# Editing a nanobody against a putative regulator protein

The target is a putative regulator protein, or possibly one domain of it.

Target sequence: MYQSELLDAYKKAKNYVQDKQIAHDLNVNASRISEMRKGRRYISDSEAVFLAENSGIDPEIALLGCHADRNENPHIKGMWENIAKKV

Starting nanobody, numbered sequentially like the target: DVQLVESGGGSVQAGGSLRLSCAASGKTFDILIMGWFRQAPGKEREGVAAGLTRGDSTYYADSVKGRFTVSLDNAENTVYLQMNSLKPEDTALYYCAALKRRRSGGRSVGFDNYWGQGTQVTVSS

Backbone model:
Amino acid sequence: MYQSELLDAYKKAKNYVQDKQIAHDLNVNASRISEMRKGRRYISDSEAVFLAENSGIDPEIALLGCHADRNENPHIKGMWENIAKKV
Amino acid sequence: DVQLVESGGGSVQAGGSLRLSCAASGKTFDILIMGWFRQAPGKEREGVAAGLTRGDSTYYADSVKGRFTVSLDNAENTVYLQMNSLKPEDTALYYCAALKRRRSGGRSVGFDNYWGQGTQVTVSS
């Protein structure tokens, strides 16, 4: 999922070691980050913008990638996700 | 807010060619991506080809690379799919798709999908 890659990019940009540090910055509990990585919860558009802006990523790229993650059809999801990575 | 209308589908012998068109109307300014999906009977809808409305970036499914070409006419808000060397496996309902930015205060704040009704392509052996 793109959203797990976005969380990784944020973690790297902040020099964080643990996902709970991301949870603190998003004002959510640590279990929500775990759910996002497992695909059980989607990153919101506002969360995507925050993570992208603090990772040196164009917010529009992050919004597009997270939008792709929310598609239920894996072929539609894969197509949008691949284009988002090339922008 | 956006309507997509496909045309150009039909029946053709294997090895033949077809050209699909899709015109977008309505609030088209913020369309970022236009492309094509297809769904064969008993299969899930799959991505075929897409292009950015601003820039030259395109994407193709591996199964159609070298045979299909997507192109965009931004002045007409129209996307085309040139399908060459058609195979029976290409038989499907072909859908036009658009990905549109949602804006607030001049910033992109999300995206929405838009779909056409589909146009049938049938390739006989």

All structures and changes in binding described here are computed predictions, not measurements.

## 1. Position 50 in CDR2

Does changing the nanobody's alanine 50 to tryptophan improve recognition of the target? No, predicted recognition becomes far worse than with the starting design, our first reference. Ala50 only grazes the target's Met79 and Ile83, and the mutant has no reliable pose. The gap beside that target helix is probably too small for an indole ring.

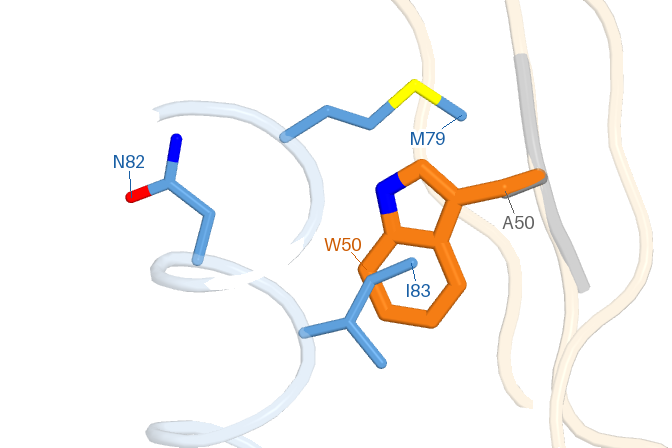
Alanine 50 (gray) to tryptophan (orange), laid onto the reference pose, with target Met79, Asn82 and Ile83 (blue). Dashes in these pictures mark polar contacts in a single prediction; the text counts only contacts that most of the models share.

## 2. Positions 59 and 101

How does changing tyrosine 59 to arginine and arginine 101 to leucine affect affinity? The model says it probably lowers it. In the reference, Tyr59 of CDR2 rests against the target's Met79, Asn82 and Ile83, while Arg101 of CDR3 forms a salt bridge with the target's Glu60. Leucine cannot make that bridge, but with two edits and no trustworthy pose, we cannot assign the blame.

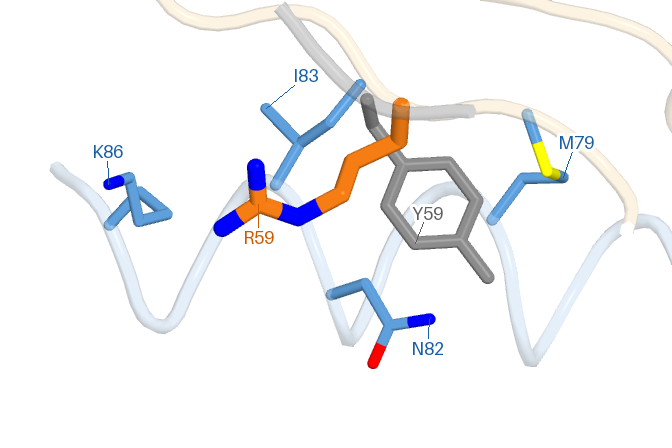
Tyrosine 59 to arginine, with target Met79, Asn82, Ile83 and Lys86.

## 3. Position 101 in CDR3

Is the arginine 101 to lysine mutant an improvement over the reference? No, it is a predicted step backward, and its placement is uncertain. Lysine keeps the positive charge, so charge alone seems insufficient. Arginine's longer reach and flat guanidinium group may be what lets it both lie against the target's Glu60 and pair with it.

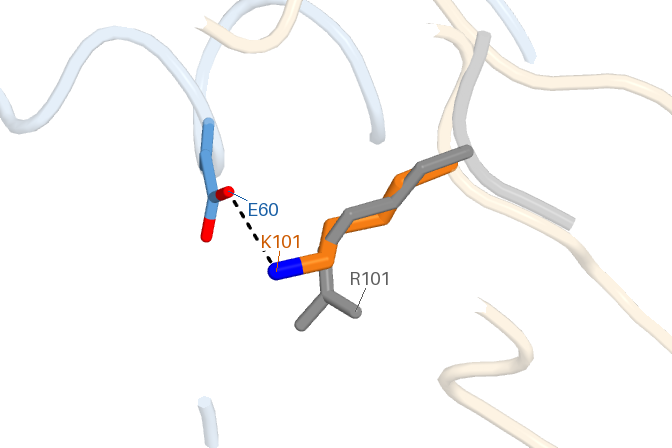
Arginine 101 to lysine, with target Glu60.

## 4. Positions 57 and 108

Which direction does binding move with serine 57 to aspartate and serine 108 to asparagine? Upward, by the prediction, and this mutant becomes the reference.

In CDR2, Ser57 has no steady partner, whereas Asp57 lies against the target's Lys86, an opposite charge. In CDR3, Ser108 simply rests on the target's Glu60, whereas Asn108 hydrogen bonds to it and reaches Leu63. The nanobody's Leu99 also gains contact with the target's His67. Either edit, or both, could account for the gain.

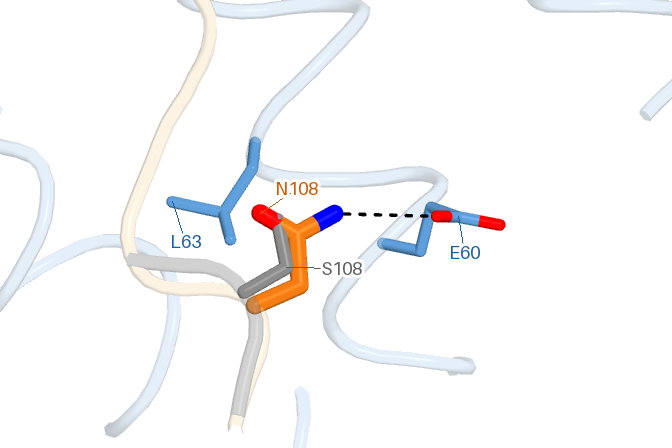
Serine 108 to asparagine, with target Glu60 and Leu63.

## 5. Position 108 in CDR3

Would the asparagine 108 to tyrosine mutant bind better or worse than the reference? Far worse, according to the model, which cannot place it with confidence. The compact amide fits beside the target's Glu60 and Leu63, and a large ring probably cannot reproduce its hydrogen bond in that space.

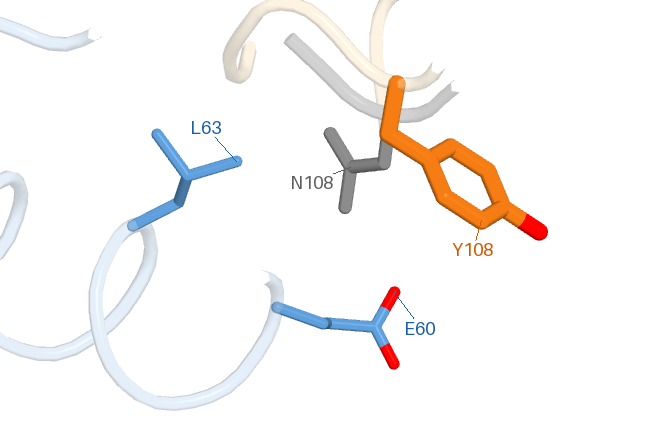
Asparagine 108 to tyrosine, laid onto the reference pose, with target Glu60 and Leu63.

## 6. Position 59 in CDR2

Does changing tyrosine 59 to valine make the association less stable? No, the modelled association becomes far more stable, and this mutant is the new reference.

Val59 keeps tyrosine's contacts with the target's Asn82 and Ile83 but trades Met79 for Lys86. Nearby, the nanobody's Leu52 also reaches Lys86. In the framework, Arg45 meets the target's Ile76, and Gly47 forms a backbone-to-backbone hydrogen bond with the target's His75. The nanobody does lose Thr58's backbone hydrogen bond to Lys86 and Trp115's contact with Ile76. Such scattered changes suggest that the smaller side chain lets this whole face settle more favorably against the helix.

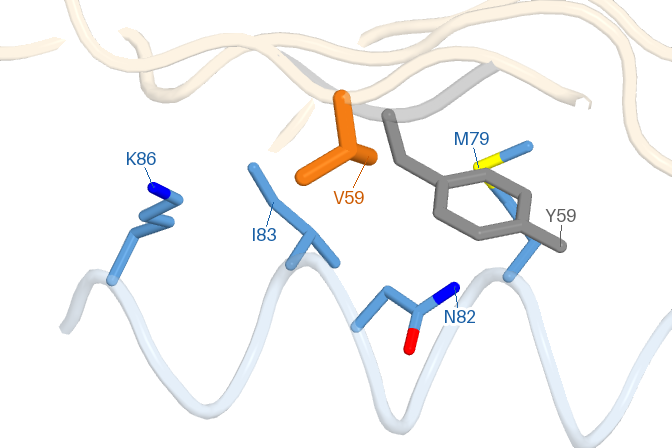
Tyrosine 59 to valine, with target Met79, Asn82, Ile83 and Lys86.

## 7. Position 52 in CDR2

Does changing leucine 52 to isoleucine improve recognition? No, predicted recognition is essentially unaffected, so the reference keeps leucine. Both isomers touch the target's Ile83, Lys86 and Val87. At this size, the position of the branch appears to matter little.

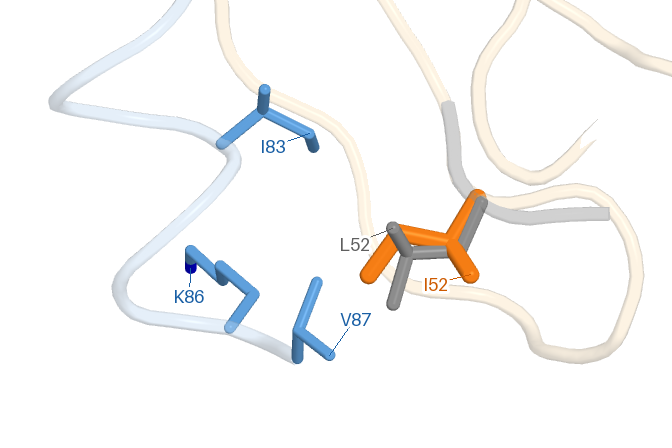
Leucine 52 to isoleucine, with target Ile83, Lys86 and Val87.

## 8. Position 52 again

How does changing leucine 52 to tyrosine affect affinity? It is expected to lower it sharply.

Tyr52 keeps contact with the target's Ile83 and Val87 and adds a hydrogen bond to the Ile83 backbone, but it loses Lys86. Elsewhere, the nanobody's Gly47 loses its bond to the target's His75, while its Phe111 gains a backbone hydrogen bond to His67 and its Trp115 regains Ile76. These contacts do not readily explain so large a drop, though the ring may shift the nanobody out of its preferred seat. An extra hydrogen bond is no guarantee of a better design.

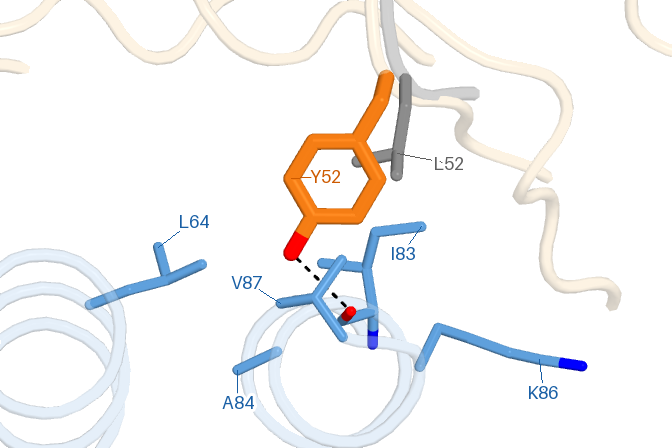
Leucine 52 to tyrosine, with target Ile83, Lys86 and Val87 among the residues drawn.

## 9. Positions 52 and 57

Is the mutant combining leucine 52 to tyrosine with aspartate 57 to leucine an improvement? No, it is a large predicted step backward, with no dependable pose. Both original residues touch the target's Lys86, and leucine at 57 removes a complementary charge. Since Tyr52 fares badly alone, however, we learn little about Leu57.

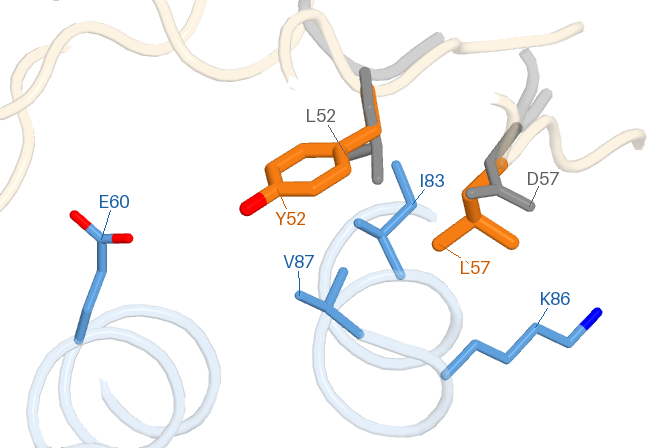
Leucine 52 to tyrosine and aspartate 57 to leucine, with target Glu60, Ile83, Lys86 and Val87.

## 10. Position 110 in CDR3

Which direction does binding move with glycine 110 to arginine? Steeply downward in the prediction, and the pose becomes uncertain. Gly110 just brushes the target's Asp45 and Leu63. A nearby acid might seem to invite arginine, but there may be no room for it, or the loop may need glycine's backbone flexibility.

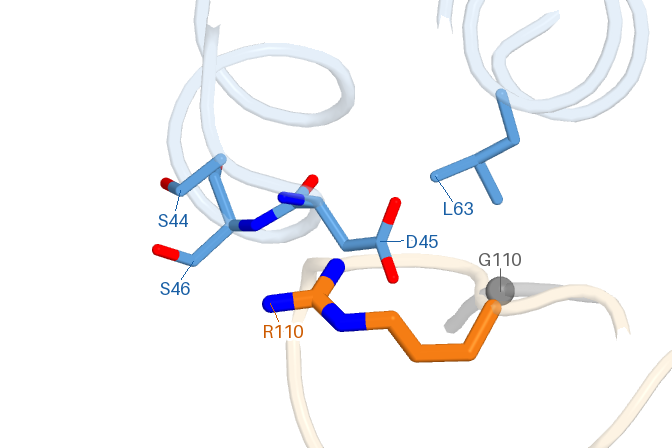
Glycine 110 to arginine, laid onto the reference pose, with target Ser44, Asp45, Ser46 and Leu63.

## 11. Position 33 in CDR1

Would the isoleucine 33 to histidine mutant bind better or worse than the reference? The prediction is far worse, with no convincing pose. Ile33 nestles against the target's Leu64, Trp80 and Ile83. That hydrophobic patch probably offers no hydrogen-bond partners for histidine's polar ring.

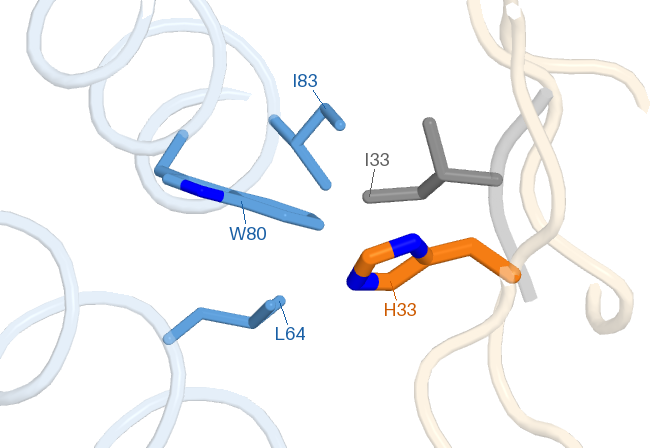
Isoleucine 33 to histidine, with target Leu64, Trp80 and Ile83.

## 12. Positions 57 and 110

Does changing aspartate 57 to alanine and glycine 110 to tryptophan make the association less stable? Yes, it is predicted to be much less stable, and the mutant cannot be placed reliably. Alanine removes the charge beside the target's Lys86, while tryptophan adds bulk near the target's Asp45 and Leu63. The arginine result casts suspicion on position 110, but neither edit is isolated here.

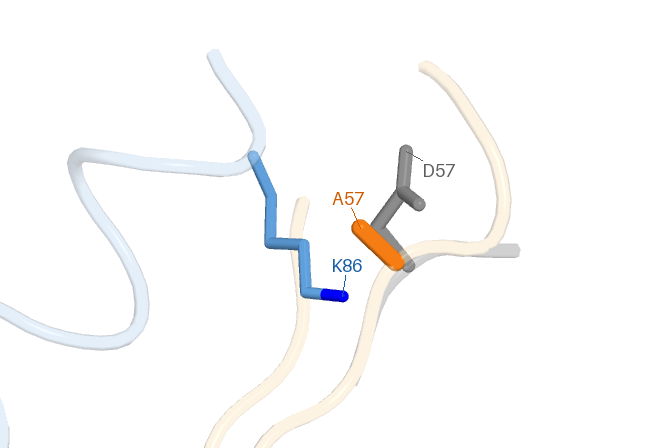
Aspartate 57 to alanine, laid onto the reference pose, with target Lys86.

## 13. Positions 30 and 108

Does changing aspartate 30 to asparagine and asparagine 108 to aspartate improve recognition? No, computed recognition worsens greatly.

Position 30 in CDR1 has no steady target contact in either form. At 108, the hydrogen bond to the target's Glu60 and the contact with Leu63 give way to a negative charge close to Glu60. The nanobody's Trp115 regains the target's Ile76, evidently without compensating. Repulsion between the two acids is the likeliest cause, although the edit at 30 may contribute.

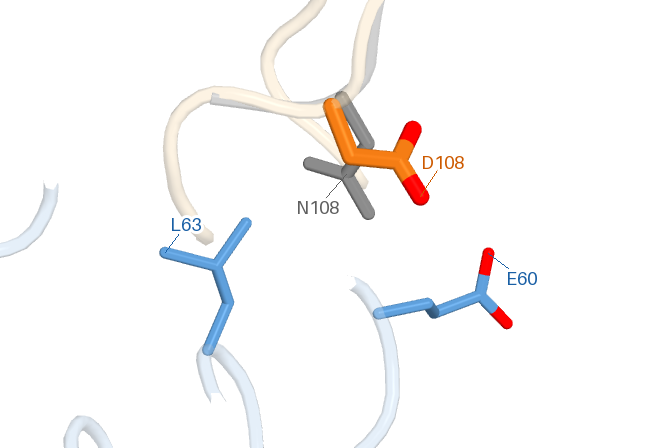
Asparagine 108 to aspartate, with target Glu60 and Leu63.

## 14. Position 111 in CDR3

How does changing phenylalanine 111 to isoleucine affect affinity? It probably raises it, the model says, and this mutant becomes the reference.

Phe111 touches the target's Glu60, Leu63, Leu64 and His67, and Ile111 keeps all of these except Glu60. The nanobody's Ala50 now presses on the target's Ile83, and its Asn113 on His67. A compact aliphatic group may suit the leucines while letting neighbors draw closer.

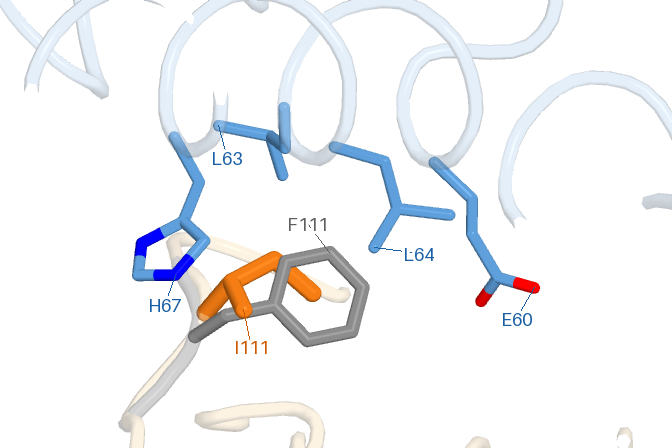
Phenylalanine 111 to isoleucine, with target Glu60, Leu63, Leu64 and His67.

## 15. Position 110 beside Ile111

Is the glycine 110 to arginine mutant an improvement on this new reference? No, it is again a large predicted step backward, without a reliable pose. Gly110 still only skims the target's Asp45 and Leu63, and shrinking its neighbor apparently does not relieve the constraint.

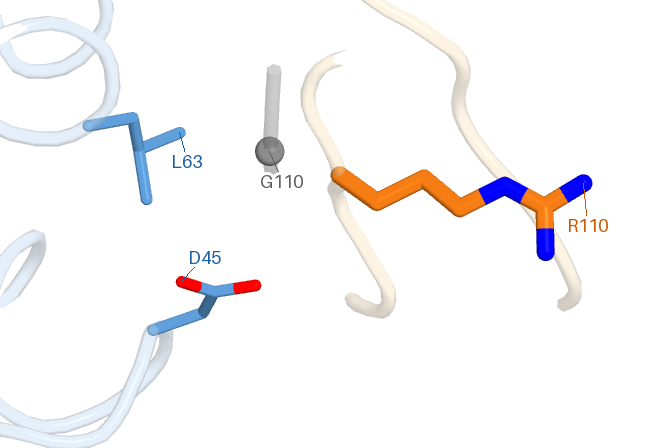
Glycine 110 to arginine, with target Asp45 and Leu63.

## 16. Positions 51 and 99

Which direction does binding move with glycine 51 to aspartate and leucine 99 to isoleucine? Far downward, by the computation.

In CDR2, Asp51 only grazes the target's Ile83, as glycine does, so it brings a charge with no evident partner. In CDR3, Ile99 keeps the target's Trp80 but loses His67. The nanobody's Ile33 also loses Trp80, though its Val59 gains the target's Met79. The hydrophobic center seems loosened, and either edit could be responsible.

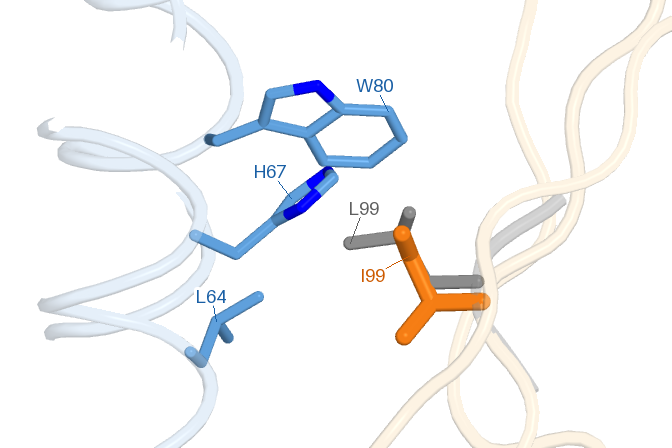
Leucine 99 to isoleucine, with target Leu64, His67 and Trp80.

## The resulting design

The best design is mutant 14, carrying serine 57 to aspartate, tyrosine 59 to valine, serine 108 to asparagine and phenylalanine 111 to isoleucine. It is predicted to bind far better than the starting nanobody, with a confidently modelled interface.

Final sequence: DVQLVESGGGSVQAGGSLRLSCAASGKTFDILIMGWFRQAPGKEREGVAAGLTRGDDTVYADSVKGRFTVSLDNAENTVYLQMNSLKPEDTALYYCAALKRRRSGGRNVGIDNYWGQGTQVTVSS

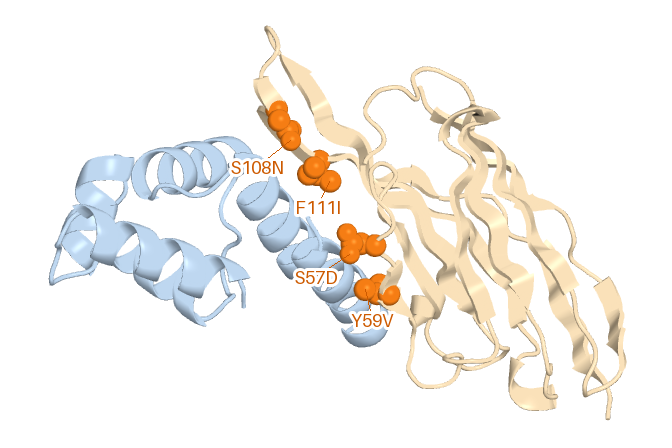
The whole final complex, with the target pale blue, the nanobody pale orange and the changed side chains as orange spheres.

## What does this target want from a binder?

The predictions favor close hydrophobic cover of the target's helical face: Leu63, Leu64, Ile76, Met79, Trp80 and Ile83. The nanobody supplies it through Leu32, Ile33, Phe37, Ala50, Ala97, Leu99 and Ile111, with Leu52 and Val59 extending toward the target's Lys86. Aliphatic side chains do better than aromatic ones at 50, 52, 59 and 111.

Around that center, the models favor complementary polar groups. The nanobody's Arg101, Arg102 and Arg107 pair with the target's Glu60, Asp45 and Glu53, respectively. Its Asn108 and Asn113 hydrogen bond to Glu60 and His67, its Asp57 sits by Lys86, and its framework residues 44 to 47 hold the target's Asn73 and His75. Several of these contacts are never tested by an edit.

The predictions argue against large rings at 50, 52 and 108, a polar ring at 33, lysine in place of Arg101, bulk in place of Gly110, and probably an acid facing the target's Glu60.